Biochemist: What surface does this nanobody cover on its target, holo-[acyl-carrier-protein] synthase from unclassified Elusimicrobiota?

Target: MRYRQAAQPGQERDGALMPSKPRKQPPAVAGLGVDLAEVARIKRLAAKPAFLKRVFTLGELAYAGKSKNRFERLAARFAVKEAVIKALDETSLPLNAIEVENTESGRPRVGVRGRPGLQLMVSISHTATYAVAAVIAFKA

Starting nanobody: QVQLQESGGGLVQAGGSLRLSCAASGSILPNDYMTWYRQAPGKQREWVATMINPGVILYASSVEGRFTLSRDNAKNTVYLQMNSLKPEDTAVYYCNLYRLGRDYWGQGTQVTVSS

Computed backbone of the complex, before any changes:
């Protein structure tokens, strides 16, 4: 969002136009993170209960488990979580505190446990071999 | 400490079925992950399936659609139903329980699938 530039005098005297509400300024970008995850690596790590428990939420594991593409789904979630950490510059943030969901339209959303006001945007792309995620964090 | 005992292994012809059991010496807790691995002679141990809880189970691609995990909490036992068995499924099968950063292992049960 941007400040509305003042128009020439023809707009200041209006009984015919209601005054515009001030436009909300776009939230400032606080960070950007990108991560690339290899599906085969995630498949190998998923063999370890410790990895699954540290990295994924139950909802993410359930979502992945319903698909033959489960390891692509897990790799995508992993890439998002790493991208979130990079965007926030918070290397101590537990990966299972970050939750990735899909909206009804299929668009990914991401949030962090205990931080309901945190605004993040996410985009994901993948092949059978790799998943990539980009995350933008905004200032509160 | 939890002790695990596998049973139900044996010799079966290709296409046959076996059900493996993994009995725990105490209760299986809600946050326990139960995993089956298998190891054929001269090969690395291979992950087969993990039950995160009864409603959330992950399977290796090689067994998807043929193997099914289930749990009987009253008996503190996890089952691996193995259908449509192939010679490639021949291995010692190990049960694992992961609890609070620690792994507990059974001693294994031999499954042999003849062609």
């Amino acid at each position: 969002m941007r400040y509305r530039q003042a128009a020439q005098p023809g707009q200041e005297r209006d009984g015919a136009l209601m005054p515009s509400k001030p436009r909300k300024q776009p939230p400032a970008v606080a960070g950007l993170g990108v991560d690339l995850a290899e599906v085969a690596r995630i498949k190998r790590l998923a063999a370890k209960p410790a990895f699954l428990k540290r990295v994924f939420t139950l909802g993410e594991l359930a979502y992945a488990g319903k698909s033959k593409n489960r390891f692509e789904r897990l790799a995508a979630r992993f890439a998002v979580k790493e991208a979130v950490i990079k965007a926030l510059d918070e290397t101590s943030l537990p990966l299972n505190a970050i939750e990735v969901e899909n909206t009804e339209s299929g668009r990914p959303r991401v949030g962090v446990r205990g931080r309901p006001g945190l605004q993040l945007m996410v985009s994901i792309s993948h092949t059978a071999t790799y998943a990539v995620a980009a995350v933008i964090a905004f200032k509160a | 400490q939890v002790q695990l005992q596998e049973s139900g292994g044996g010799l079966v012809q290709a296409g046959g079925s076996l059900r493996l059991s993994c009995a725990a010496s105490g209760s299986i807790l809600p946050n326990d992950y139960m995993t089956w691995y298998r190891q054929a002679p001269g090969k690395q141990r291979e992950w087969v399936a993990t039950m995160i809880n009864p409603g959330v189970i992950l399977y290796a691609s090689s067994v998807e659609g043929r193997f099914t995990l289930s749990r009987d909490n009253a008996k503190n036992t996890v089952y691996l139903q193995m259908n449509s068995l192939k010679p490639e499924d021949t291995a010692v099968y190990y049960c694992n329980l992961y609890r609070l950063g620690r792994d507990y292992w059974g001693q294994g049960t031999q499954v042999t699938v003849s062609s």

Structural biologist: A mostly helical patch, where the target's hydrophobic P49, L52, L61 and F71 lie alongside the basic K53 and R70. All structures and outcomes here are computed, not measured. Numbering runs sequentially along each chain. The reference is the best design so far, initially the starting nanobody.

Biochemist: What do the binder edits Y33F, V56N, I57K and L100D do?

Structural biologist: Predicted affinity is far lower, and the pose changes. In CDR1, Y33 lay against target P49 and K53; F33 meets R41 and L45 instead. In CDR2, V56 covered target L61 and A62, whereas N56 hydrogen-bonds to the backbone of L93 and L95.

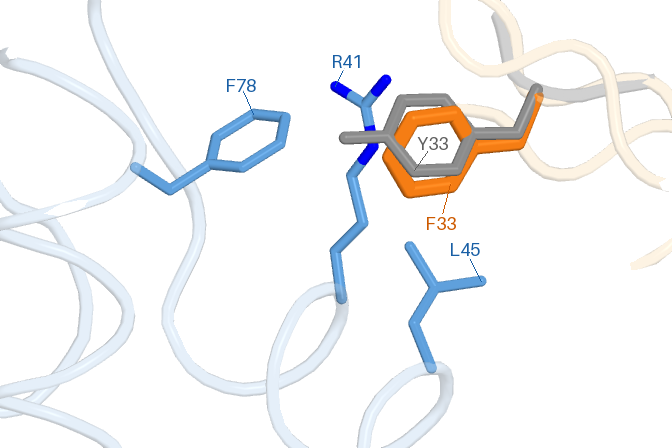
Y33F near target R41, L45 and F78, with the old binder overlaid on the new pose (old side chain gray, new orange, target blue). Dashes in these pictures mark polar contacts in a single prediction; some don't hold up in repeat predictions, and the text doesn't count them.

Biochemist: And Y33I with V56S?

Structural biologist: This is a much poorer predicted binder, with no reliable placement. Losing the ring over target P49 and putting polar serine beside L61 could both weaken hydrophobic contact.

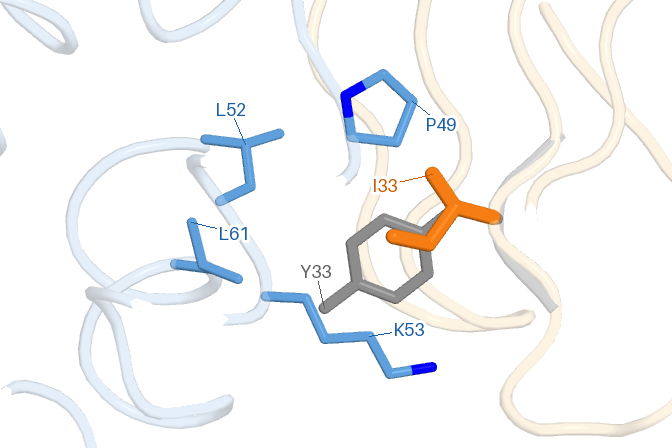
Y33I in the reference pose, with target P49, L52, K53 and L61.

Biochemist: What about T35S, N53Y, L58P and Y98G?

Structural biologist: They are expected to hurt badly, leaving the pose uncertain. Glycine removes the CDR3 ring that covered target P49 and A50. Proline replaces the binder leucine touching target L52 and may distort CDR2.

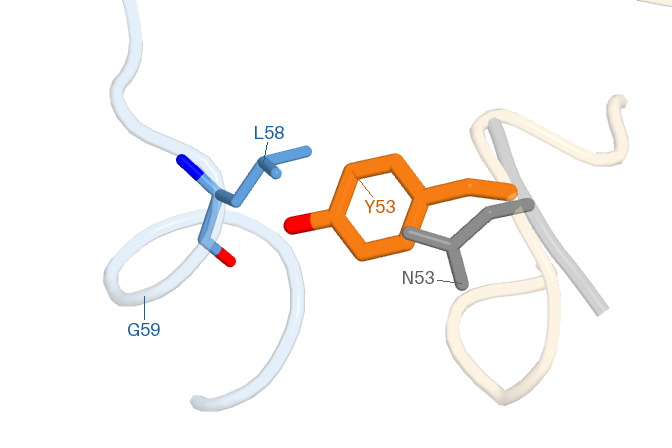
N53Y in the reference pose, beside target L58 and G59.

Biochemist: Y33F, T35G, N53R and L58F?

Structural biologist: The design is predicted to bind far more weakly and has no dependable pose. Phenylalanine may crowd target L52, and arginine brings positive charge toward an already basic patch.

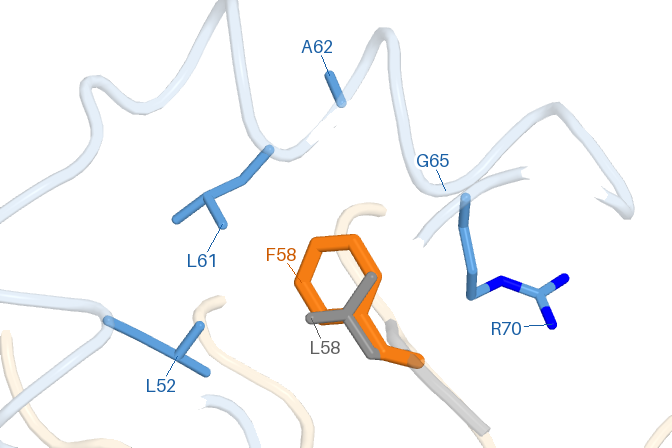
L58F in the reference pose, among target L52, L61, A62, G65 and R70.

Biochemist: How do I52D, N53S, Y59F and N96G fare?

Structural biologist: They are predicted to be very damaging, with the binder's position unresolved. Its I52 rested on target L61, where a charge is probably costly. Its Y59 hydrogen-bonded to target R70 through the backbone, which phenylalanine retains.

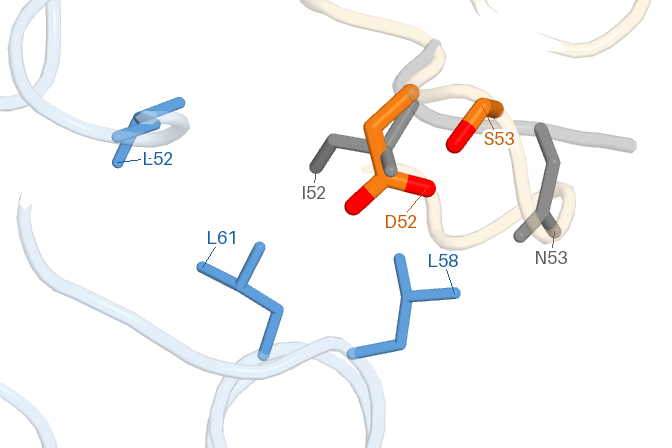
I52D and N53S in the reference pose, near target L52, L58 and L61.

Biochemist: What happens with N31D and P54E?

Structural biologist: Predicted affinity is higher, and this becomes the reference. Binder D31 keeps the backbone hydrogen bond to target K53, while position 54 has no lasting contact before or after. Added negative charge may suit the basic surface, but neither edit is isolated.

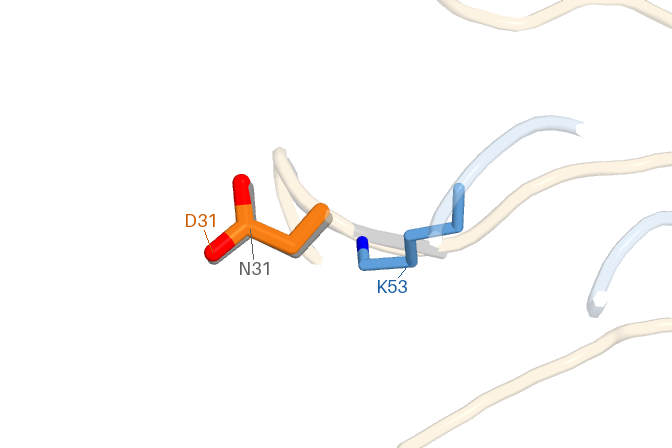
N31D beside target K53.

Biochemist: From there, I52L, N53S, Y98L and G101S?

Structural biologist: The result is a far poorer predicted binder whose pose is unclear. In the reference, Y98 spans target P49, A50 and K53, and leucine may not replace that broad ring. I52L also reshapes the side chain facing target L61.

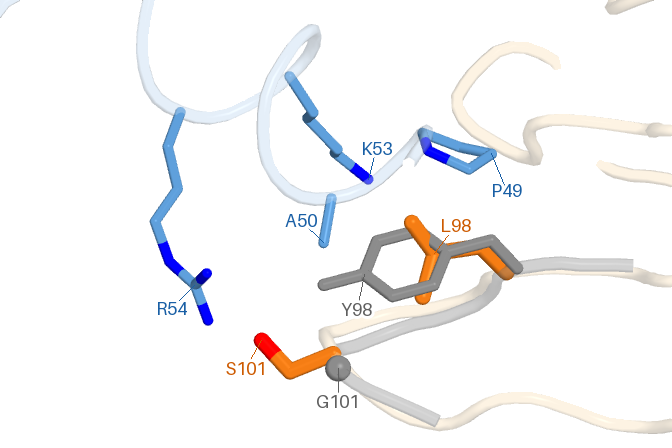
Y98L and G101S, with target P49, A50, K53 and R54.

Biochemist: D31N, Y33F, V56L and Y98F?

Structural biologist: Predicted affinity falls sharply, and no trustworthy pose emerges. The edits look conservative, yet they remove a charge near target K53, strip the hydroxyls from the tyrosines over P49 and add bulk at L61.

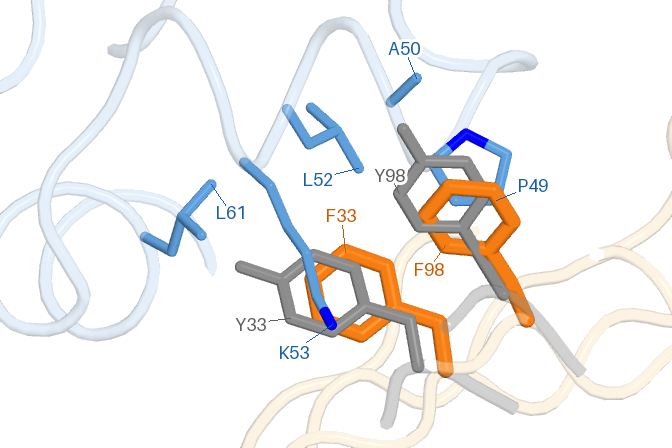
Y33F and Y98F, with target P49, A50, L52, K53 and L61.

Biochemist: What about just D31N and V56L?

Structural biologist: That pair is also predicted to bind much more weakly. N31 still hydrogen-bonds to target K53, and L56 still touches target L61 and A62, so the contacts don't explain it. Lost charge or a poorer leucine fit might.

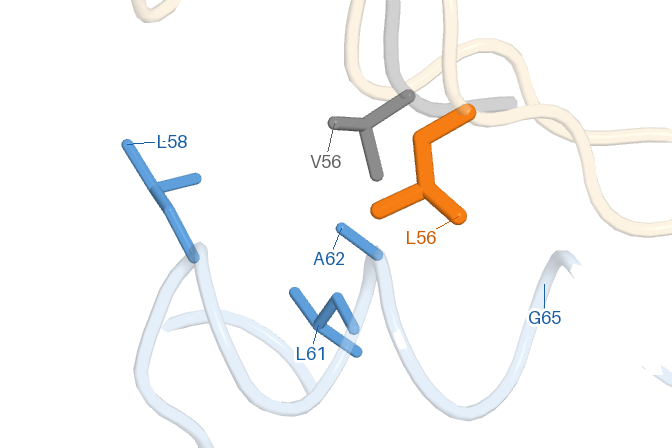
V56L beside target L58, L61, A62 and G65.

Biochemist: Y33E, N53Y, V56F and I57T?

Structural biologist: They are expected to hurt greatly, and the placement is unreliable. Glutamate might complement target K53, but it sacrifices the ring against P49. Phenylalanine may be too large for valine's spot on target L61 and A62.

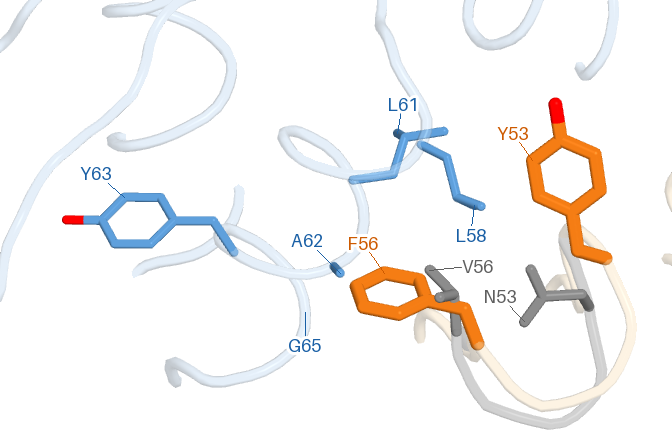
V56F and N53Y in the reference pose, near target L58, L61, A62, Y63 and G65.

Biochemist: And L58N with Y98W?

Structural biologist: Predicted affinity is much lower, without a settled pose. Asparagine is a polar partner for target L52, and tryptophan, although aromatic, may not fit where tyrosine lay over P49 and A50.

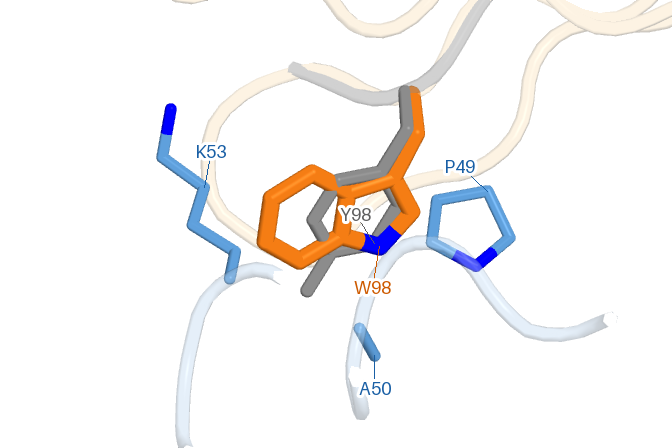
Y98W in the reference pose, against target P49, A50 and K53.

Biochemist: D31Y and Y33L?

Structural biologist: The pair is predicted to be highly damaging, and the pose is in doubt. Both alter CDR1 where it met target K53. An aromatic at 31 apparently cannot make up for losing the acid there and the ring at 33.

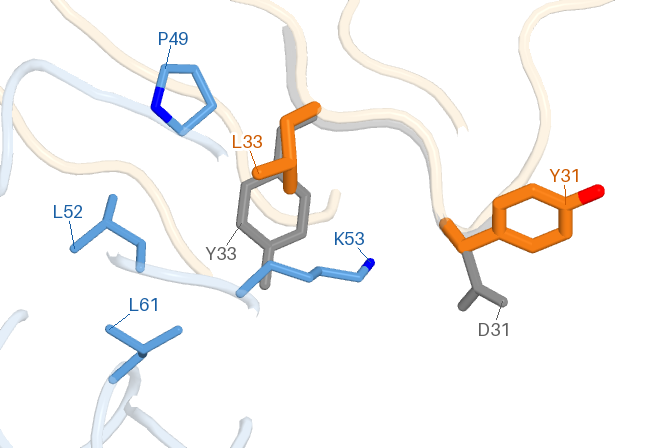
Y33L and D31Y, with target P49, L52, K53 and L61.

Biochemist: What of D31N with Y98D?

Structural biologist: This is a much poorer predicted binder, lacking a credible pose. Net charge is unchanged, but the acid now replaces the ring over target P49 and A50, suggesting that where a charge sits matters.

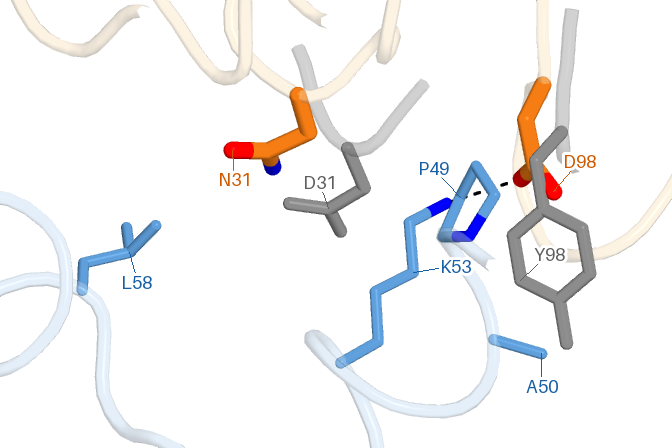
Y98D and D31N, with target P49, A50, K53 and L58.

Biochemist: How about P30S, N53T, L100D and D103E?

Structural biologist: This design is predicted to bind more tightly and becomes the reference. Binder N53 only grazed target L58; T53 sits against it, plausibly through its methyl group. E103 now brushes target P49, while positions 30 and 100 remain without persistent contacts. The gain belongs to the set.

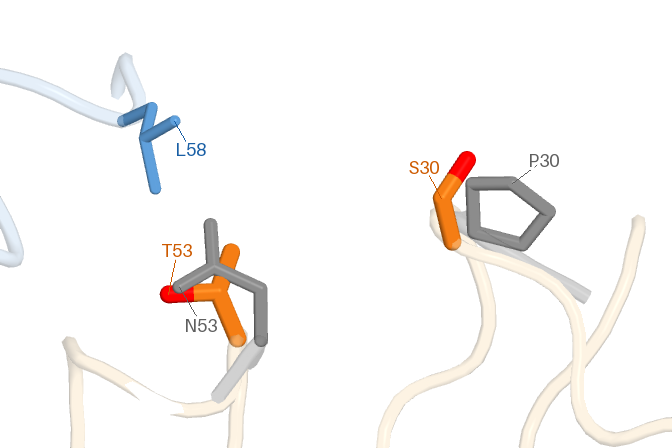
N53T and P30S, with target L58.

Biochemist: Then D31N, T53N, V56L and E103D?

Structural biologist: Predicted affinity drops steeply. The hydrogen bond to target K53 survives, but binder N53 again only skims target L58, and D103 loses the light touch on P49. Binder V56 reached target L58, L61 and A62, whereas L56 meets only L61 and A62. Thinner coverage of that leucine may contribute.

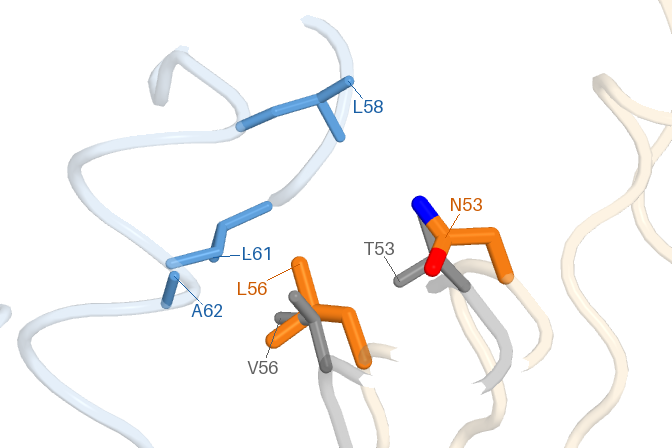
V56L and T53N beside target L58, L61 and A62.

Biochemist: T35V, I52L, L58T and Y59F?

Structural biologist: They are expected to hurt severely, and the pose cannot be trusted. Threonine offers target L52 less hydrophobic surface than leucine did, and I52L changes the branching against target L61. Either could loosen the fit.

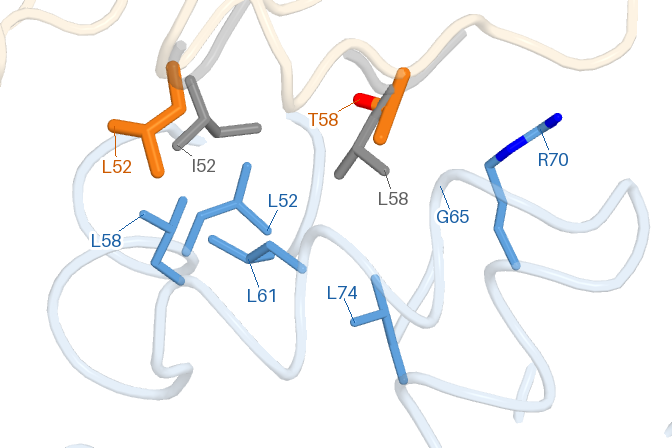
L58T and I52L in the reference pose, among target L52, L58, L61, G65, R70 and L74.

Biochemist: Which design is best overall?

Structural biologist: The one carrying P30S, N31D, N53T, P54E, L100D and D103E. It is a far better predicted binder than the start, with a confidently modelled interface.

Final nanobody: QVQLQESGGGLVQAGGSLRLSCAASGSILSDDYMTWYRQAPGKQREWVATMITEGVILYASSVEGRFTLSRDNAKNTVYLQMNSLKPEDTAVYYCNLYRDGREYWGQGTQVTVSS

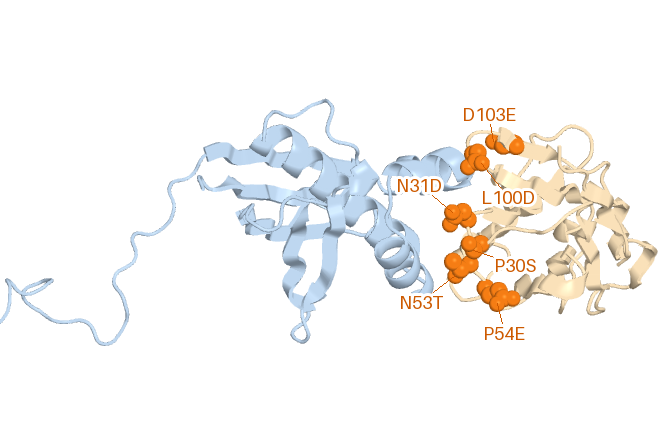
The final complex, with the target pale blue, the binder pale orange and the side chains that differ from the start as orange spheres.

Biochemist: So what does this target want from a binder?

Structural biologist: The predictions favor tyrosines at binder positions 33 and 98, over target P49 and K53. They favor compact CDR2 side chains, I52, T53, V56 and L58, against the target's L52, L58, L61 and A62. Binder D31 and Y59 supply backbone hydrogen bonds to target K53 and R70. In the unedited framework, Y37 hydrogen-bonds to the target's A47 backbone, W47 covers A47 and F71, and E64 forms a salt bridge with R70.

Acidic residues around the edge appear welcome. The predictions argue against replacing either central tyrosine, enlarging V56, or putting charged or polar groups at binder 52, 56 and 58. Because edits always came in groups, these preferences for individual positions remain inferences.